# Mutating a minibinder against a carrier domain-containing protein

The target is a carrier domain-containing protein, possibly just one domain of it.

Target sequence: MHPQQNLQEVISKAFGIPANDITDELEYQSIPEWDSVSHLVLVTELEAAYGITIELEDVLTMGSVAKIKELLKKYNVEEKAIS

Starting binder sequence: SSPRARRELRRGLRHAVVIMAELKAIAGRVSSVEELEREAERRVRAASSDPAERRVIRKFARLEIRYLARQ

Co-folded model of the target and the binder:
Amino acid sequence: MHPQQNLQEVISKAFGIPANDITDELEYQSIPEWDSVSHLVLVTELEAAYGITIELEDVLTMGSVAKIKELLKKYNVEEKAIS
Amino acid sequence: SSPRARRELRRGLRHAVVIMAELKAIAGRVSSVEELEREAERRVRAASSDPAERRVIRKFARLEIRYLARQ
């Protein structure tokens, strides 16, 4: 079993922003660091961090940190990593 | 991964974003999923000669095709 990264750390790395700036309300394109390219970077980083494969329909619906948390629960990612 | 590797990943993903949009734009004009797959492969090969980049681009192109085929 591999230790799972904290979600805020994964998002911080993908967008290049401080983990403390990442709130549930943060949304796609609400900051310049979250654009179409970095969205796919985030998908790639989430898949690598949690050993999952995210379907495109889910990629298209994960437009906020809150929605990403819901999505990761659907993919059985541990609650401690998501908080 | 190194700063260089991260920049190379982002470049491949920029290609992926463009190609996904292009496939969506032509989806109503192609006669089959097979034609859409051939268009995708042509664009992947034109966008990059690096096998690792191609794998990333191809992954997202195939996801888009799967999505479009269900519409």

Every structure and binding effect described here is a computer prediction, not a measurement.

## 1. Aspartate in place of Lys59

The mutant with aspartate in place of Lys59 is predicted to be less able to bind the target than the starting design. Lys59, on the binder's third helix, forms a salt bridge with target Glu47. Aspartate reverses that charge, probably turning attraction into repulsion, and the mutant cannot be placed reliably on the target. The starting design remains the current lead.

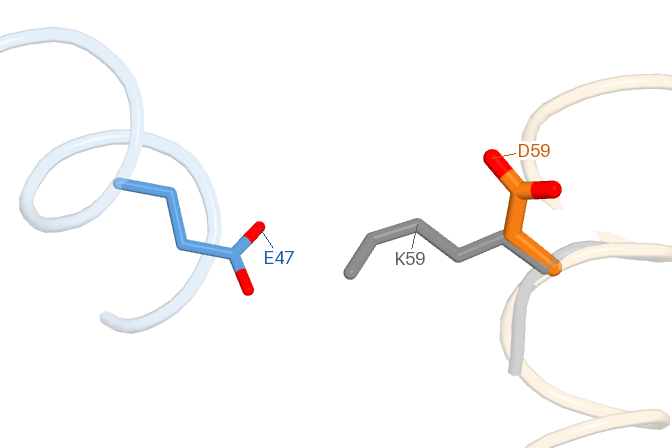
Aspartate in place of Lys59, overlaid on the earlier pose near target Glu47, with the old side chain gray, the new one orange and the target blue. Only one of the repeated predictions is pictured each time, with dashes for its possible hydrogen bonds; the text counts only contacts that most of the models share.

## 2. Valine in place of Arg10

In simulations of the complex, the mutant with valine in place of Arg10 is predicted to bind less favorably than the current lead. Arg10, on the binder's first helix, rests against target Val41. The mutant has no dependable pose, but valine may simply lack the reach of arginine's long side chain. Arg10 stays.

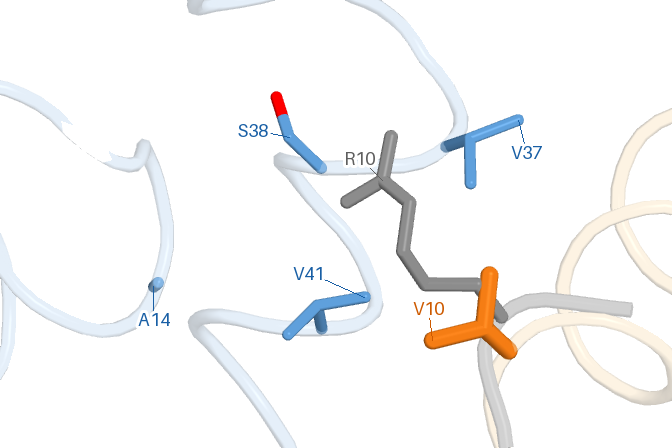
Valine in place of Arg10, with target Ala14, Val37, Ser38 and Val41.

## 3. Lysine in place of Leu63

With lysine in place of Leu63, the binder is expected to bind more tightly. On the third helix, leucine lies against target Leu56. Lysine trades that hydrophobic contact for a salt bridge with target Glu47 and a hydrogen bond to the backbone of target Ile54. Its flexible chain ends in an amino group that can serve a carboxylate and a backbone carbonyl together, which plausibly explains the gain. This mutant becomes the current lead.

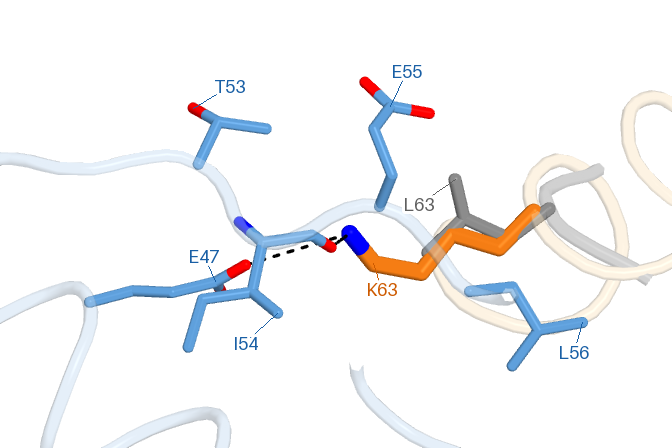
Lysine in place of Leu63, with target Glu47, Ile54 and Leu56 among the residues drawn.

## 4. Mutations at Met20, Lys63, Glu64 and Arg70

This mutant has isoleucine in place of Met20, phenylalanine in place of Lys63, tyrosine in place of Glu64 and histidine in place of Arg70. As I read the prediction, the set is a large loss for binding.

In the current lead, Met20 and Glu64 touch target Leu56, while Lys63 and Arg70 pair with target Glu47 and Glu57, respectively. Losing positive charge opposite these glutamates is a likely cost, but no credible complex emerges and no single mutation can be blamed. None is kept.

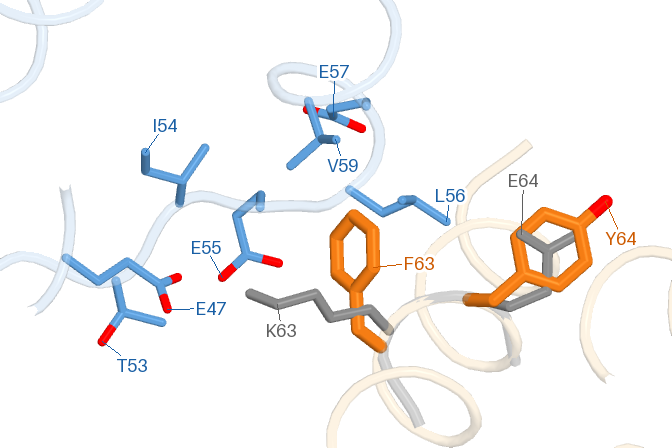
Phenylalanine in place of Lys63 and tyrosine in place of Glu64, overlaid on the earlier pose near target Glu47, Ile54, Leu56 and Glu57.

## 5. Mutations at Leu13, Val17, Lys63 and Glu64

Here the binder takes glutamine in place of Leu13, threonine in place of Val17, arginine in place of Lys63 and histidine in place of Glu64. The combination is predicted to leave it far less able to bind.

Binder Leu13 normally meets target Leu40 and Val41, and binder Val17 meets target Ser36 and Val37. Polar replacements may suit this mostly greasy surface poorly. Arginine might also miss lysine's backbone hydrogen bond, and histidine could disturb the contact with target Leu56. Without a trustworthy pose these remain guesses, and the current lead stands.

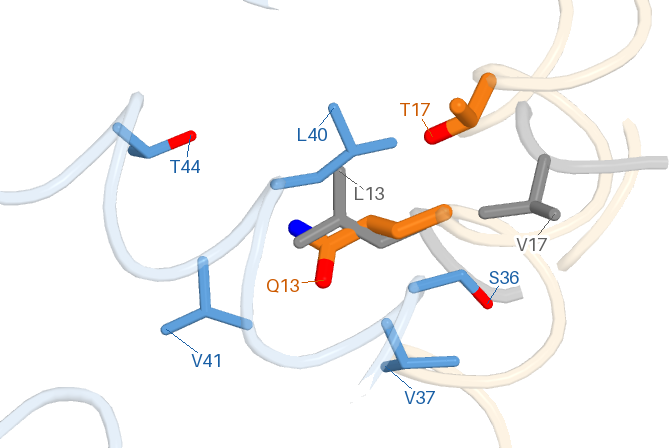
Glutamine in place of Leu13 and threonine in place of Val17, with target Ser36, Val37, Leu40, Val41 and Thr44.

## 6. Mutations at Arg14, Val17, Glu64 and Arg70

The mutations are tryptophan in place of Arg14, leucine in place of Val17, and tyrosine in place of both Glu64 and Arg70. In simulations, this mutant is predicted to bind far less favorably than the current lead.

Binder Arg14 and Val17 both lean on target Val37, Glu64 touches target Leu56, and Arg70 pairs with target Glu57. Added bulk and a lost salt bridge could each contribute, though the mutant's placement is too uncertain to tell. The set is dropped.

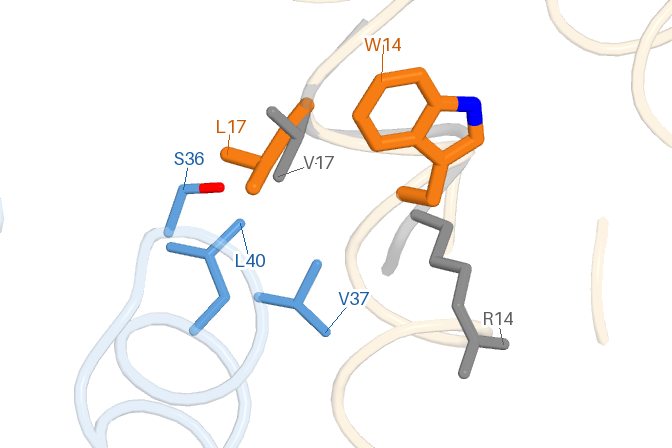
Leucine in place of Val17 and tryptophan in place of Arg14, overlaid on the earlier pose near target Ser36, Val37 and Leu40.

## 7. Tryptophan in place of Leu13

With tryptophan in place of Leu13, the binder is expected to bind much less tightly. This first-helix leucine sits against target Leu40 and Val41, whereas the mutant finds no convincing position. Tryptophan is also hydrophobic, so size is the likelier problem: its rigid double ring may hold the binder and target helices apart. The mutation is discarded.

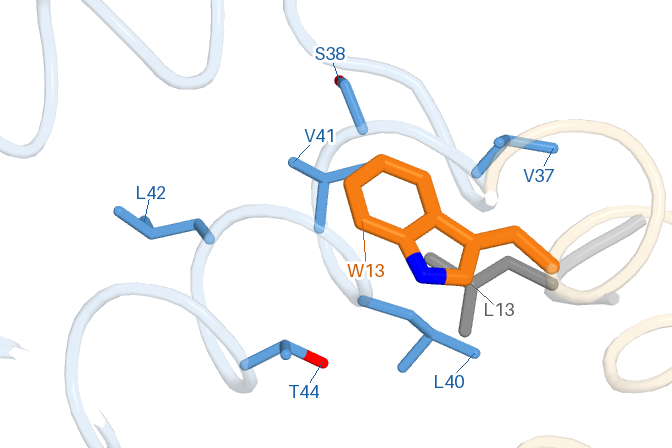
Tryptophan in place of Leu13, overlaid on the earlier pose near target Val37, Leu40, Val41 and Thr44.

## 8. Tryptophan in place of Tyr67

The way I see it, tryptophan in place of Tyr67 is a large predicted loss for binding. From the third helix, tyrosine lies across target Leu56, Glu57 and Leu60. A broader ring without the hydroxyl may fit this partly greasy, partly charged patch badly, although there is no reliable mutant complex to confirm that. Tyr67 stays.

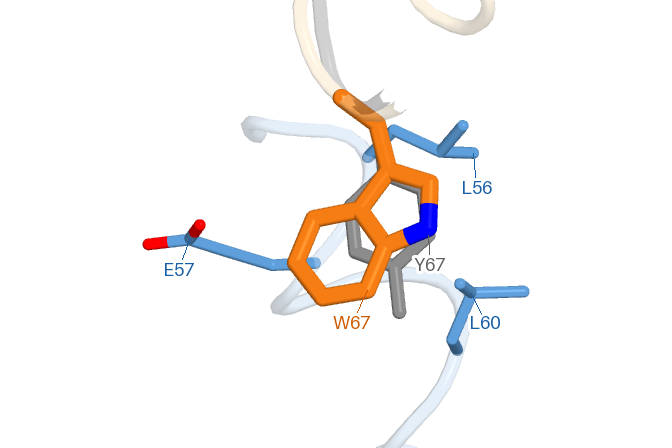
Tryptophan in place of Tyr67, overlaid on the earlier pose near target Leu56, Glu57 and Leu60.

## 9. Phenylalanine in place of Glu64

Phenylalanine in place of Glu64 is predicted to leave the binder far less able to bind. This third-helix glutamate touches target Leu56, which might seem a natural partner for a hydrophobic ring. Yet the mutant has no well-defined pose, and the old contact does not explain the result. Glu64 is retained.

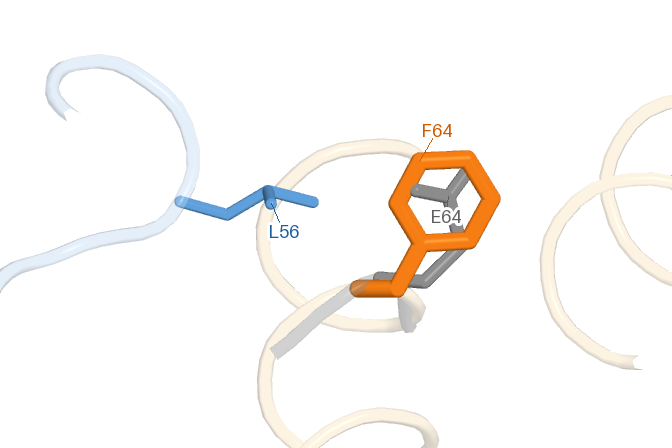
Phenylalanine in place of Glu64, overlaid on the earlier pose near target Leu56.

## 10. Histidine in place of Lys59

For the mutant with histidine in place of Lys59, the computed binding is far less favorable than for the current lead. Histidine is shorter than lysine and mostly uncharged at neutral pH, so it probably cannot sustain the salt bridge with target Glu47. Like aspartate earlier, it yields no reliable complex, suggesting that this position needs reach and positive charge. Lys59 stays.

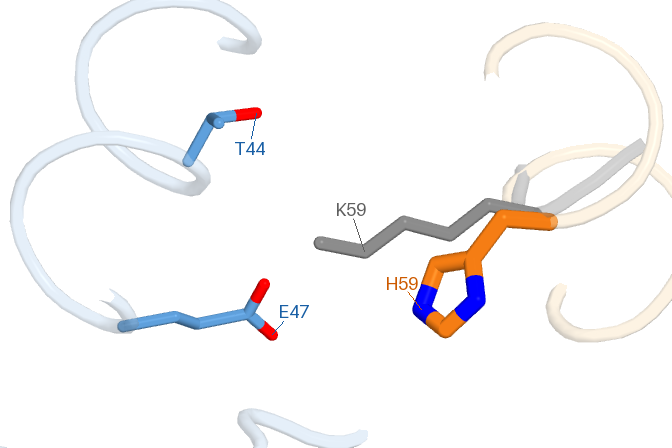
Histidine in place of Lys59, overlaid on the earlier pose near target Thr44 and Glu47.

## 11. Tyrosine in place of Met20

With tyrosine in place of Met20, the binder is expected to bind much less tightly. Methionine reaches from the first helix to target Leu56, and its flexible chain can mold itself around a neighbor. A stiff ring with a polar tip may be unable to do so, though the mutant's contacts are unresolved. The current lead is unchanged.

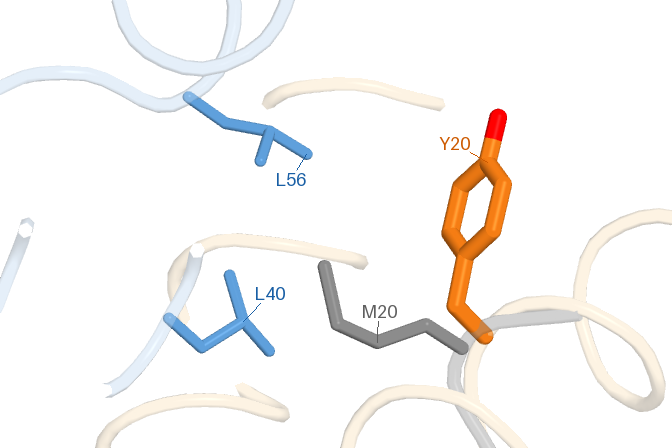
Tyrosine in place of Met20, overlaid on the earlier pose near target Leu40 and Leu56.

## 12. Lysine in place of Phe60

I read lysine in place of Phe60 as a large loss in predicted binding. This third-helix phenylalanine covers target Leu40 and Val43, while the mutant settles into no clear arrangement. Lysine probably gives up hydrophobic packing and brings a charge onto a nonpolar patch. Compare binder position 63, where the same amino acid finds polar partners. Phe60 is kept.

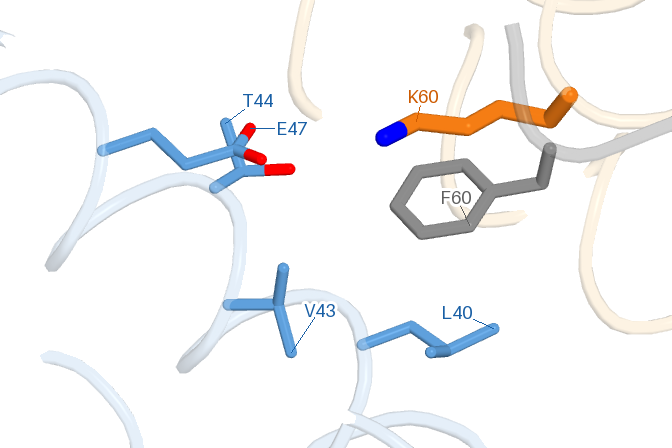
Lysine in place of Phe60, with target Leu40, Val43, Thr44 and Glu47.

## 13. Mutations at Leu13, Asp50, Arg66 and Arg70

This mutant carries alanine in place of Leu13 and lysine in place of each of Asp50, Arg66 and Arg70. Together they are predicted to leave the binder far better able to bind.

Where leucine presses on target Leu40 and Val41, alanine only grazes them and Val37. Binder Lys66 keeps arginine's salt bridge with target Glu55 and also lies against that residue, while Lys70 preserves the bridge to target Glu57. Binder position 50, in a loop, makes no lasting target contact before or after.

New contacts also appear at unchanged positions: binder Leu9 meets target Val41 and Glu45, and binder Lys59 hydrogen-bonds to target Thr44. Perhaps the small alanine lets the helices settle closer, but no mutation can be credited individually. All four are carried forward in the current lead.

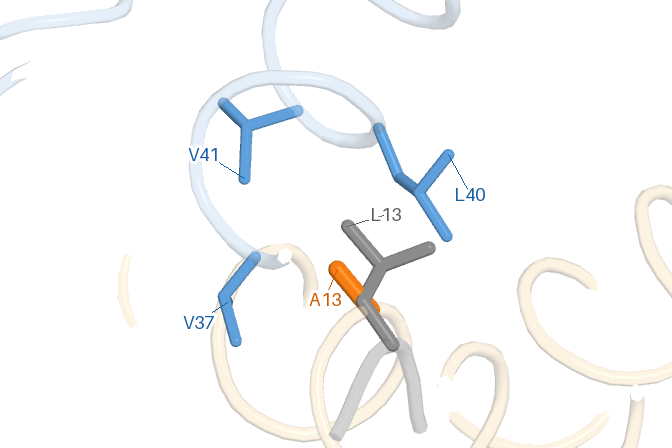
Alanine in place of Leu13, with target Val37, Leu40 and Val41.

## 14. Valine in place of Ala16

In simulations, the mutant with valine in place of Ala16 is predicted to bind far less favorably than the current lead. This first-helix alanine just brushes target Leu40, but a light contact need not mean spare room. Branched valine may crowd the interface, and it also favors helices less than alanine does. With no dependable pose, either explanation is possible. Ala16 stays.

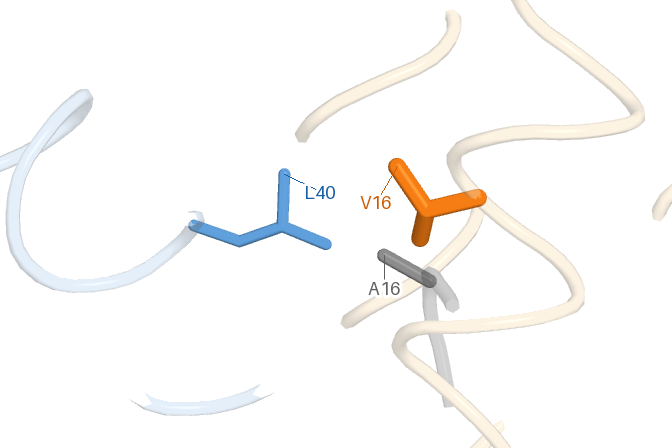
Valine in place of Ala16, with target Leu40.

## 15. Mutations at Arg10, Ala13, Val17 and Phe60

With tyrosine in place of Arg10, valine in place of Ala13, isoleucine in place of Val17 and valine in place of Phe60, the binder is expected to bind much less tightly.

Binder Arg10, Ala13 and Val17 all lie by target Val37, and Phe60 covers target Leu40 and Val43. The mutations may overfill the first region and leave a gap in the second. Their effects cannot be separated, the resulting complex is uncertain, and none is adopted.

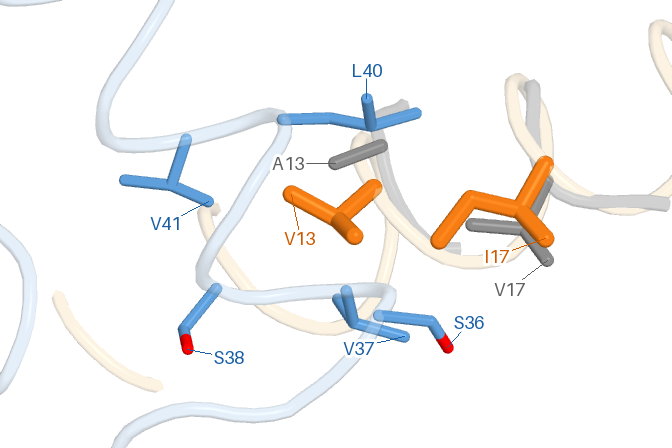
Valine in place of Ala13 and isoleucine in place of Val17, overlaid on the earlier pose near target Ser36, Val37, Leu40 and Val41.

## 16. Mutations at Val17, Lys59, Lys63 and Lys66

This mutant has leucine in place of Val17, glutamate in place of Lys59, aspartate in place of Lys63 and tyrosine in place of Lys66. To my eye, the prediction is a large loss for binding.

Binder Lys59 and Lys63 both pair with target Glu47, so acidic replacements probably repel it. Tyrosine cannot keep the salt bridge to target Glu55, and leucine may crowd target Ser36, Val37 and Leu40. No reliable pose emerges, and the blame cannot be divided. The current lead stands.

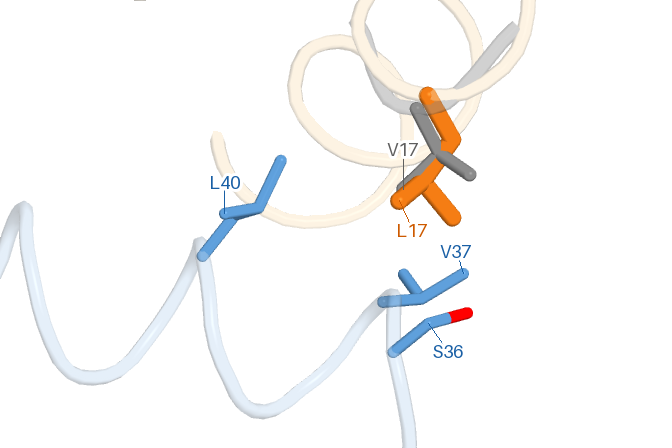
Leucine in place of Val17, overlaid on the earlier pose near target Ser36, Val37 and Leu40.

## The final design and what the target favors

The best design is mutant 13, predicted to bind far better than the start, with a confidently modelled interface. It has alanine in place of Leu13 and lysine in place of Asp50, Leu63, Arg66 and Arg70.

Final binder sequence: SSPRARRELRRGARHAVVIMAELKAIAGRVSSVEELEREAERRVRAASSKPAERRVIRKFARKEIKYLAKQ

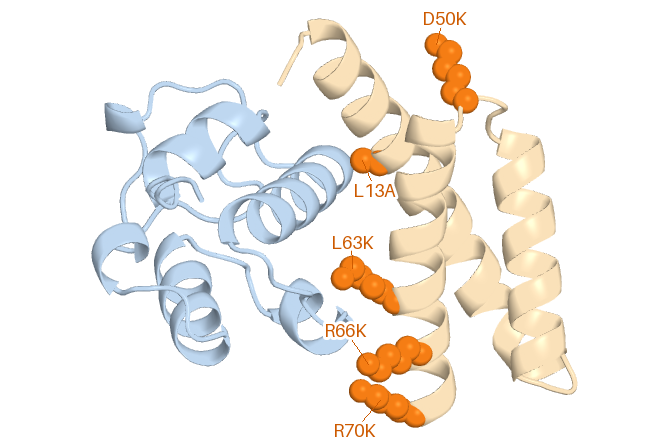
The whole final complex, with the target pale blue, the binder pale orange and the side chains that differ from the start as orange spheres.

The predictions favor long, positive side chains along the binder's third helix, facing the target's glutamates. Lys59 and Lys63 pair with target Glu47, Lys66 with target Glu55, and Lys70 with target Glu57. Hydrogen bonds to target Thr44 and the Ile54 backbone complete this polar edge.

Beside it, they favor closely fitted packing: binder Phe60 on target Leu40 and Val43, and binder Met20, Glu64 and Tyr67 around target Leu56. On the first helix, Leu9 covers target Val41, while Arg10, Arg14 and Val17 surround target Val37, with small alanines at binder positions 13 and 16.

They disfavor removing or reversing the positive charge opposite target Glu47, putting lysine at binder position 60, shortening Arg10 to valine, and adding bulk at binder positions 13, 16, 20, 64 or 67.